The target was a rubrerythrin diiron-binding domain-containing protein from Clostridia.

Target sequence: MATNPLRVPYPGYPSVNYKYYPTYMFVPEYAFPEALSLIVQSVRGEREDELFYNFMLTIAPPDQKQIIAAIRDDEIKHNKMLREIYWEIRGQEIPTTQEALFEQPRNYCEGISRALFGELSAVERYRKILFGFSFLPYRNMITEIYTDELKHASKWNYLFALNCR

Starting binder sequence: MTLEEAEEIVREAIRIFRDAPPNDEEAKAQVRALIQRLRDARDRSDDPATRQQLEDYILLAQRLIALND

Predicted starting complex, target first:
Amino acid sequence: MATNPLRVPYPGYPSVNYKYYPTYMFVPEYAFPEALSLIVQSVRGEREDELFYNFMLTIAPPDQKQIIAAIRDDEIKHNKMLREIYWEIRGQEIPTTQEALFEQPRNYCEGISRALFGELSAVERYRKILFGFSFLPYRNMITEIYTDELKHASKWNYLFALNCR
Amino acid sequence: MTLEEAEEIVREAIRIFRDAPPNDEEAKAQVRALIQRLRDARDRSDDPATRQQLEDYILLAQRLIALND
Repeated sequence: MATNPLRVPYPGYPSVNYKYYPTYMFVPEYAFPEALSLIVQSVRGEREDELFYNFMLTIAPPDQKQIIAAIRDDEIKHNKMLREIYWEIRGQEIPTTQEALFEQPRNYCEGISRALFGELSAVERYRKILFGFSFLPYRNMITEIYTDELKHASKWNYLFALNCR
Repeated sequence: MTLEEAEEIVREAIRIFRDAPPNDEEAKAQVRALIQRLRDARDRSDDPATRQQLEDYILLAQRLIALND
């Protein structure tokens, strides 16, 4: 790996240079309203997520609870970040759902699998949200969120390997 | 103009339209003045990366005007 063909010098060659590709070219007219709708959808799931994490923390082995609690804490932070973006744009609060129905996992391993694929689905949703914004501070916040979802998927997969083989 | 100052200009444009009714010509005029401040800063900057960032913020603020229609 002495050279990486993706390391192209900046000057003089205007081909689709992967270094400049594509900072803001993917904010089509429809992406902004979709991003706001997806933020609302993501925040409205927070009560079900809270119930899920509380249950998993109750049944997880003591030495694994810290991993799950760290994921929960990240998700709480993410929901606050999404609410802040929405308020700055719309001047409206997204209501907290008080009467969420929660379908309890049948066991720890089912819960781990549910969480894993939920994180992977969330990555795709947050990528769509990211494409709806050209304002760099919002893009930075969404990038933190969706890369954290990838981190969480890795942690759930690790827990699956420890408990569910 | 620092990146932080440019970001605050864009946040001000967002607030103006958040708080304005649709098709509000006073809000549009205020945001056009903010766009002009960004253009002036772009024209003063010698750094290509800074110029590109200011161009992106100008475009964003222009889109905010169009969305207020």

All structures and binding effects described here were computed, not measured.

The first candidate carried R18F in binder helix 1, where Arg18 had rested against target Ile89, Arg90 and Gly91. Once it was in the sequence, predicted affinity was far lower. No reliable bound structure emerged, but a rigid ring may have suited the end of this target helix less well than a flexible, charged chain.

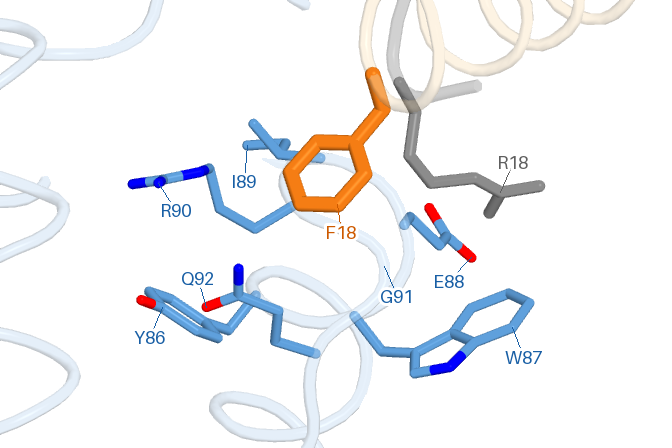
R18F overlaid on the parent's pose, with the old side chain in gray, the new one in orange and target residues, including Ile89, Arg90 and Gly91, in blue. Dashes in these pictures mark polar contacts in a single prediction; a bond that most other predictions lack is treated as absent in the text.

R18V/D56F changed the same arginine along with Asp56 in binder helix 3, which had touched target Tyr24. If the binder took on this pair, its engagement was expected to be severely impaired. The complex could not be modelled with confidence, and the effect of shortening residue 18 could not be separated from that of adding bulk at 56.

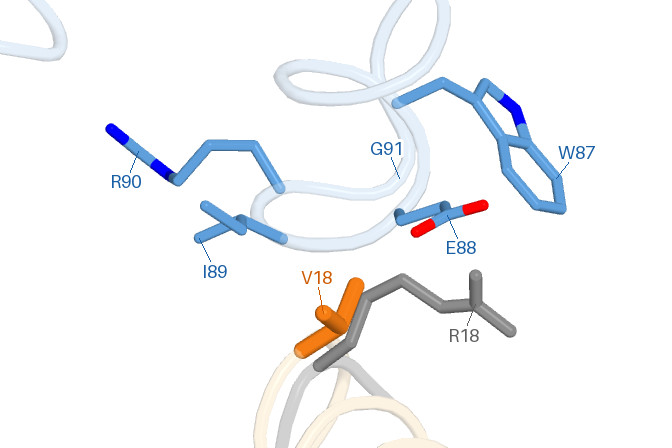
R18V superimposed on the parent's pose, beside target Ile89, Arg90 and Gly91.

R18W offered target Ile89, Arg90 and Gly91 a broad indole ring in place of binder Arg18. The predicted consequence was greatly weakened binding. There were no dependable contacts to inspect, though the result suggested that size alone could not substitute for arginine.

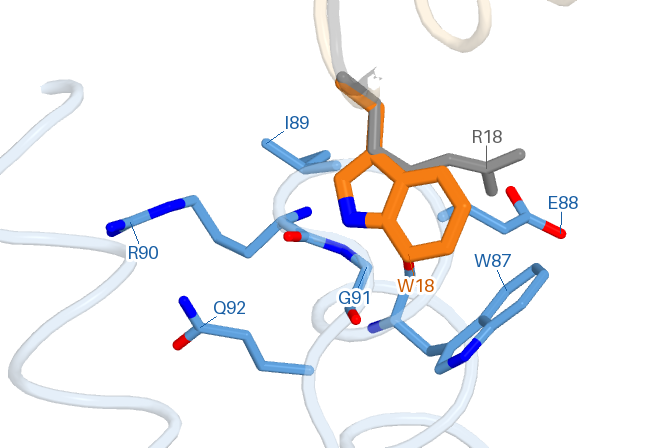
R18W laid onto the parent's pose, with target Trp87 through Gln92.

E7R/I14H altered binder helix 1 at Glu7, which had touched target Phe135 and Pro137, and at Ile14, which had nestled against target Ile89, Phe135 and Tyr138. With both replacements in place, computed affinity fell sharply. The binder found no convincing placement. A polar histidine facing hydrophobic side chains was a plausible cause, but the charge reversal could also have contributed.

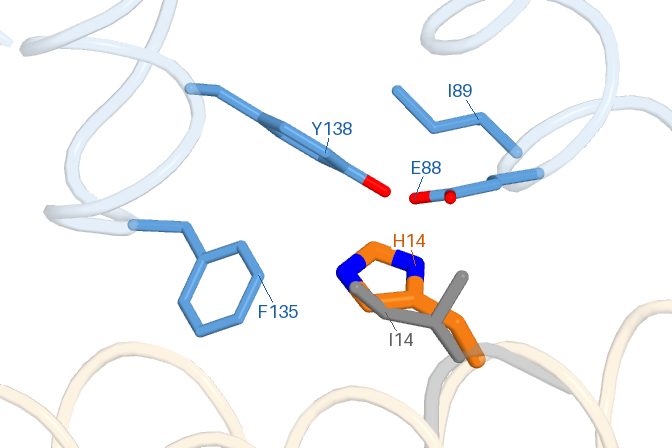
I14H overlaid on the parent's pose, facing target Ile89, Phe135 and Tyr138.

R18N put a short, neutral amide where binder Arg18 had reached target Ile89 through Gly91. If the binder adopted it, engagement was predicted to suffer badly. The bound arrangement was uncertain, but polarity without arginine's length or charge appeared insufficient.

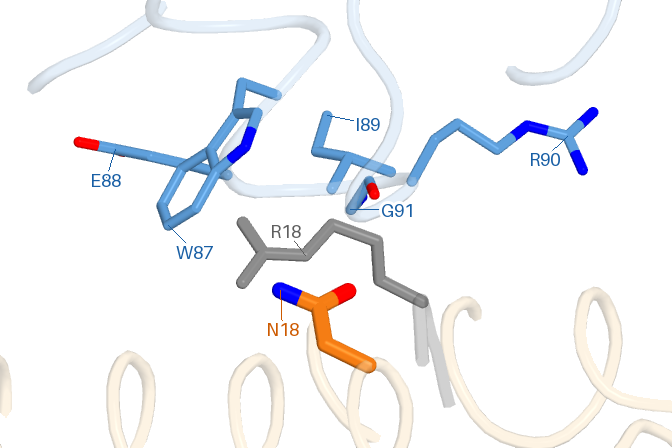
R18N next to target Ile89, Arg90 and Gly91.

L60K replaced the leucine in binder helix 3 that had lain against target Ser134 and Phe135. The modelled consequence was weakened binding. No trustworthy structure resulted, although lysine would presumably have paid a price for shedding water from its charge beside the target's aromatic ring.

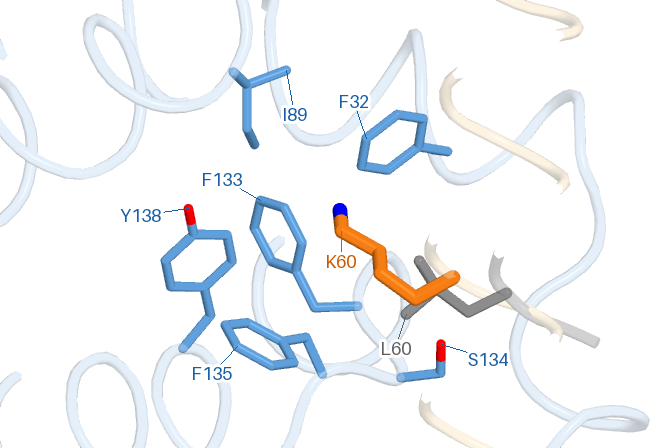
L60K near target Phe32, Ser134, Phe135 and Tyr138.

R18D/L60F reversed the charge of binder Arg18, next to target Ile89 through Gly91, and enlarged binder Leu60, next to target Ser134 and Phe135. Once both were present, predicted affinity was much lower, and no clear binding mode remained. The earlier sensitivity of position 18 made aspartate the suspect, so the pair said little about phenylalanine itself.

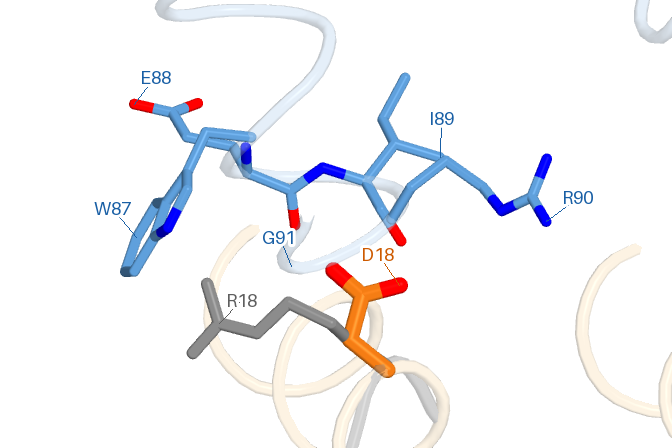
R18D superimposed on the parent's pose, with target Trp87 through Gly91.

I14N changed only binder Ile14, the neighbour of target Ile89, Phe135 and Tyr138. If the binder took it on, engagement was expected to be impaired. Its placement was unreliable, perhaps because an amide made a poor partner for that greasy patch. The starting design was still the parent sequence.

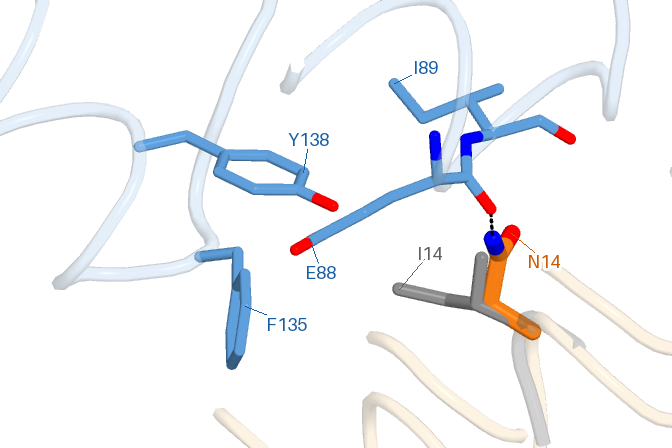
I14N opposite target Ile89, Phe135 and Tyr138.

L60P/R63Q changed binder helix 3, where Leu60 had touched target Ser134 and Phe135 and Arg63 had hydrogen-bonded to the backbone of target Val27. The predicted consequence was greatly strengthened binding, and this candidate became the parent sequence.

The binder shifted, with its Pro60 still against target Ser134 and Phe135. Its Gln63 met target Phe32 and hydrogen-bonded to the backbone of Gly132 and Ser134, as well as to the Ser134 side chain. Binder Leu59 also reached target Ser134, and binder Leu67 reached target Pro33. An amide can both donate and accept hydrogen bonds, which probably suited this target loop, while proline may have altered the binder's helix. Neither replacement could be credited alone.

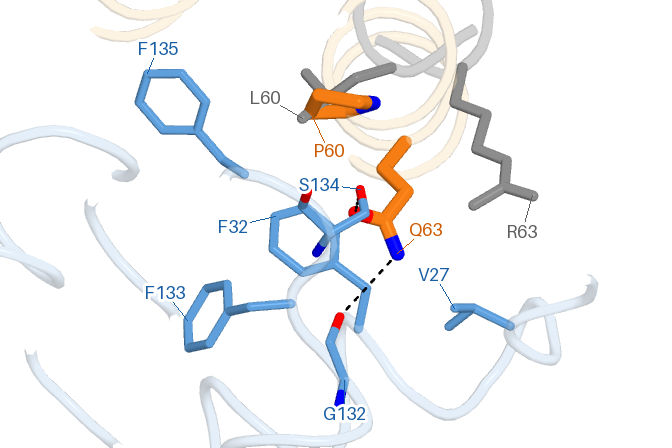
L60P/R63Q with target Val27, Phe32 and the loop from Gly132 to Phe135.

I14K introduced a charge at binder Ile14, which now sat against target Glu88, Phe135 and Tyr138. Once lysine was there, computed affinity was far lower. No credible complex formed in the prediction. Any attraction to target Glu88 apparently failed to make up for losing a compact hydrophobic group beside the rings.

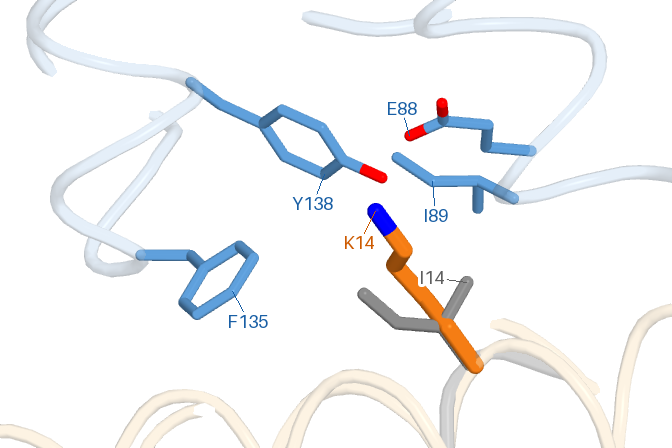
I14K laid onto the parent's pose, near target Glu88, Phe135 and Tyr138.

Q53E/L67W changed binder helix 3 at Gln53, which had no persistent target contact, and at Leu67, which had touched target Phe32, Pro33 and Leu36. If the binder took on both, engagement was predicted to be roughly preserved, and the pair was not kept. Binder Glu53 likewise found no lasting partner, while Trp67 touched target Phe32 and Pro33 but not Leu36. The binder also moved, parting its Arg18 from target Trp87. The larger ring seemed to offer no net advantage.

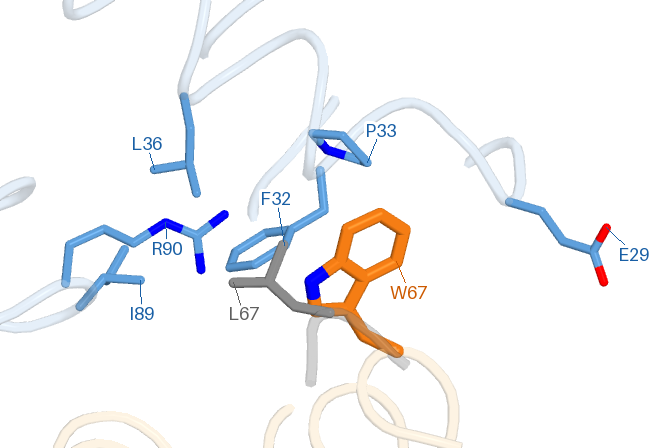
L67W beside target Phe32, Pro33 and Leu36.

R11Q shortened and neutralized Arg11 in binder helix 1, which had leaned on target Phe135. The computed consequence was much weaker binding, with no well-defined complex. Arginine may have helped by covering the ring or by attracting target Glu88, its salt-bridge partner in the starting design.

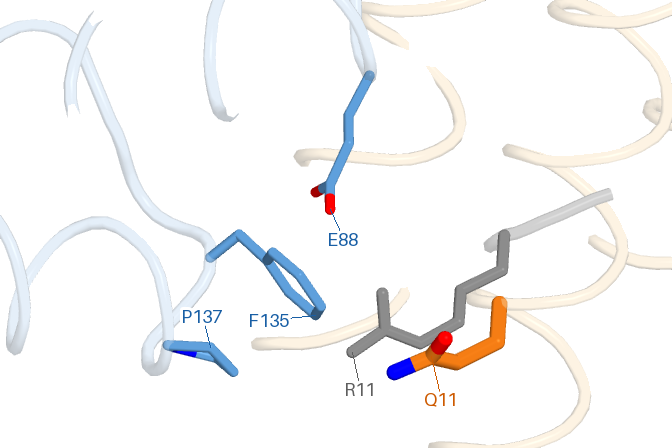
R11Q with target Glu88, Phe135 and Pro137.

Q63L removed the amide of binder Gln63, a residue that had touched target Phe32 and hydrogen-bonded to Gly132 and Ser134. With leucine in the sequence, predicted affinity was lower. The binder shifted, its Leu63 met target Pro28 instead, and its Leu67 left target Pro33. Leucine's side chain cannot form hydrogen bonds, so losing those links was the likely cost.

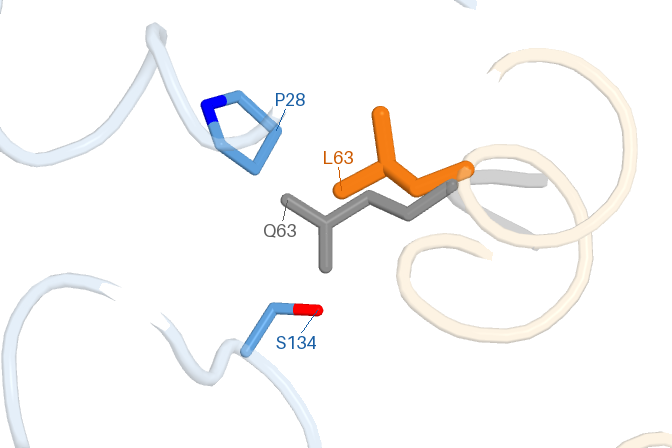
Q63L near target Pro28 and Ser134, with the parent binder laid onto the new pose.

R18D was then tried alone, with binder Arg18 now lying against target Trp87, Glu88 and Gly91. If the binder carried it, engagement was expected to be heavily impaired. The bound geometry was unresolved, but a short acid could have been repelled both by target Glu88 and by the backbone carbonyls exposed at the end of that helix.

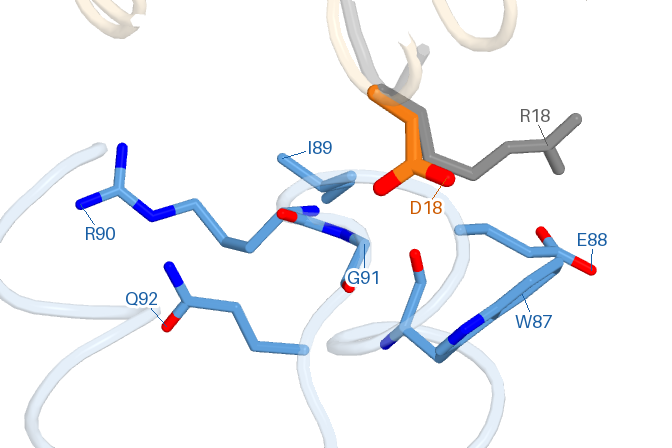
R18D overlaid on the parent's pose, beside target Trp87, Glu88 and Gly91.

L67Y placed a phenol where binder Leu67 had met target Phe32, Pro33 and Leu36. The predicted consequence was essentially preserved binding, and the parent sequence kept its leucine. Tyrosine touched the same residues, suggesting that this patch accepted either an aliphatic or an aromatic surface.

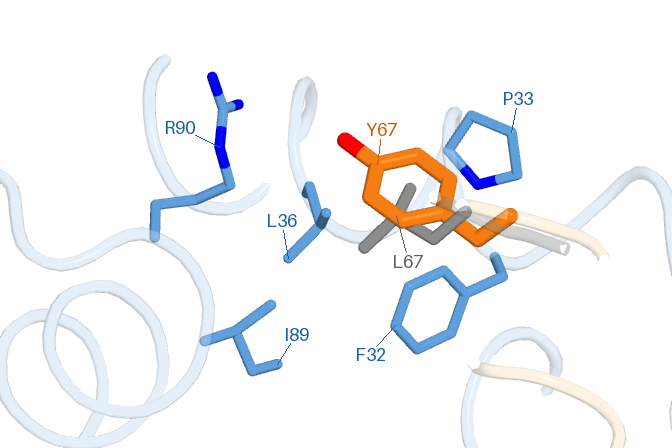
L67Y facing target Phe32, Pro33 and Leu36.

E7T put a smaller, uncharged residue at binder Glu7, which had contacted target Phe135 and Pro137. Once it was in the sequence, predicted affinity was higher, and the replacement was carried forward. Binder Thr7 stayed on target Phe135, while binder Arg11 picked up target Pro137. Threonine, with its methyl group, probably matched this nonpolar surface better than a carboxylate had.

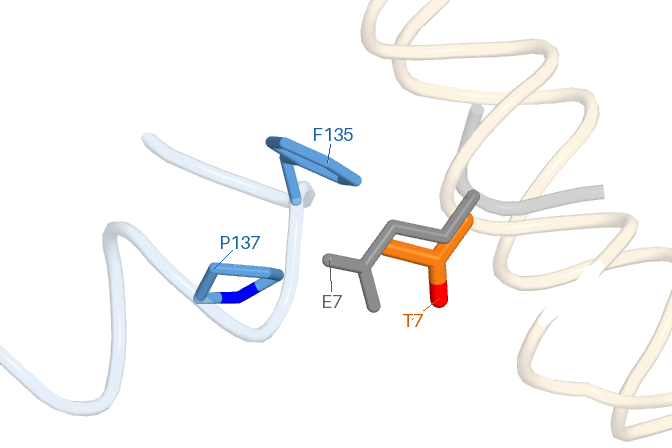
E7T alongside target Phe135 and Pro137.

I14Y/L67Y enlarged binder Ile14, against target Glu88, Phe135 and Tyr138, and binder Leu67, against target Phe32, Pro33 and Leu36. If the binder took on both tyrosines, engagement was predicted to be far poorer, so neither was kept.

Binder Tyr14 touched target Phe32, Ile89, Phe135 and Tyr138, while Tyr67 lost target Leu36. Binder Arg11 traded target Pro137 for a salt bridge with Glu88, and binder Arg18 gained target Ile89. These contacts did not explain so large a drop. Since L67Y had been neutral in the previous parent sequence, suspicion fell on Tyr14, which may have been too bulky or too polar.

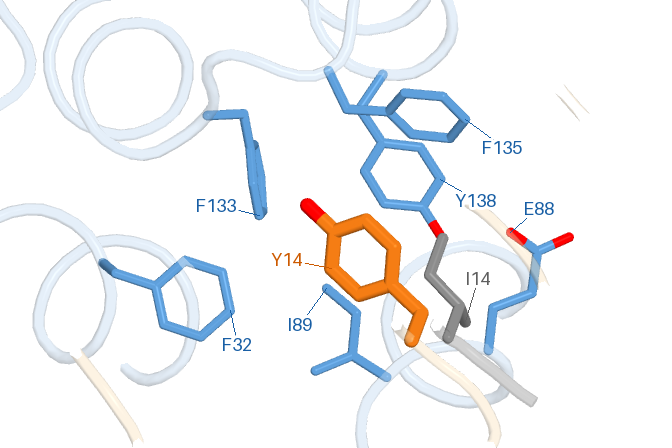
I14Y among target Phe32, Ile89, Phe135 and Tyr138.

P60F replaced the proline in binder helix 3 that had touched target Ser134 and Phe135. The modelled consequence was strengthened binding, making this candidate the parent sequence.

In a shifted pose, binder Phe60 settled among target Phe32, Phe133, Phe135 and Tyr138. Both it and binder Asp56 made backbone hydrogen bonds with target Ser134, while binder Thr7 reached target Pro137 and binder Tyr57 reached target Leu136. In exchange, binder Arg11, Arg18 and Leu59 let go of target Phe135, Gly91 and Ser134, respectively. The ring likely filled an aromatic hollow beyond proline's reach, and removing proline may also have steadied the helix. In hindsight, this pointed further toward aspartate as the problem in R18D/L60F.

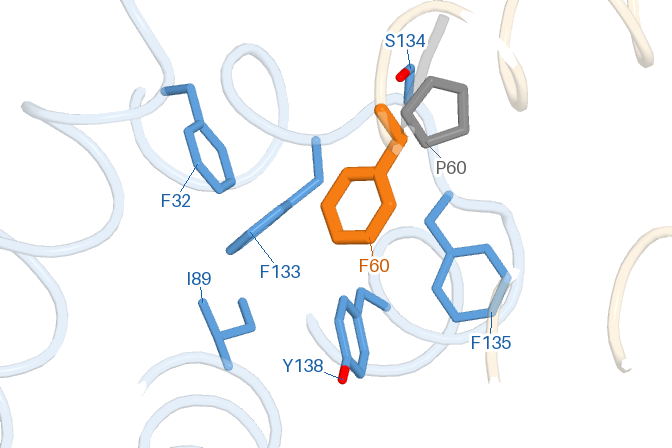
P60F with target Phe32, Phe133, Ser134, Phe135 and Tyr138.

F60Y added a hydroxyl to binder Phe60, amid target Phe32, Phe133, Phe135 and Tyr138. Once it was present, predicted affinity was far lower, and phenylalanine stayed. Binder Tyr60 kept the same partners, including the backbone hydrogen bond with target Ser134. Binder Arg18 gained target Gly91, binder Leu64 gained target Phe32, and binder Leu67 lost target Arg90. The contacts gave no clear explanation, though burying a hydroxyl without a partner could have been costly.

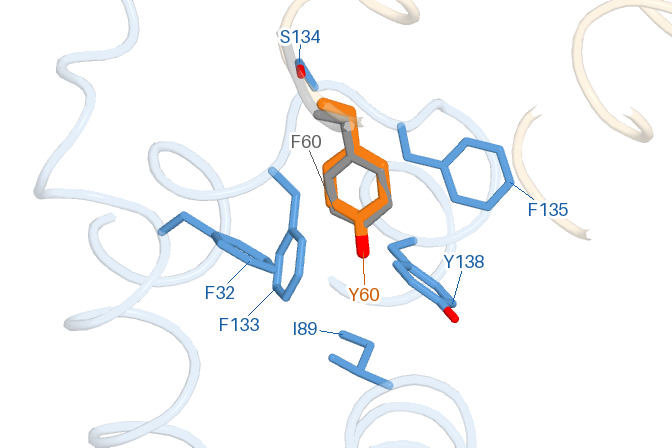
F60Y among target Phe32, Phe133, Phe135 and Tyr138.

The best design overall carried E7T/L60F/R63Q and was predicted to bind far better than the start.

Its sequence was: MTLEEATEIVREAIRIFRDAPPNDEEAKAQVRALIQRLRDARDRSDDPATRQQLEDYILFAQQLIALND

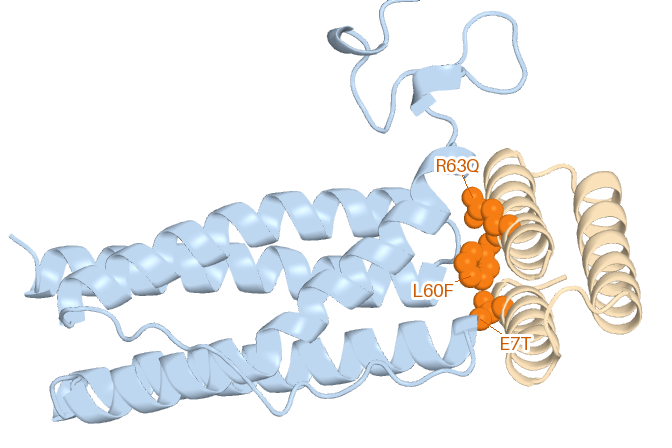
The whole final complex, with the target in pale blue, the binder in pale orange and side chains that differ from the start as orange spheres.

Taken together, the predictions favored a binder that covered target Phe135 and its aromatic neighbours. Binder Phe60 and Ile14 supplied the central nonpolar packing, with Thr7, Val10 and Tyr57 around them and Asp56 against target Ser134. Binder position 60 did best with a plain aromatic ring, 14 with a compact hydrophobic side chain, and 7 with a small neutral one. Glutamine was preferred to leucine at 63, although in the final model it only rested on target Phe32, without its earlier hydrogen bonds.

The predictions also favored arginine at binder position 18, beside target Trp87 and Glu88, and at 11, although Arg11 had no steady contact in the final complex. Binder position 67 was more forgiving, accepting leucine or an aromatic residue against target Phe32. The changes to avoid were giving up either arginine and putting charged or polar groups at binder positions 14 and 60, even the hydroxyl of a tyrosine.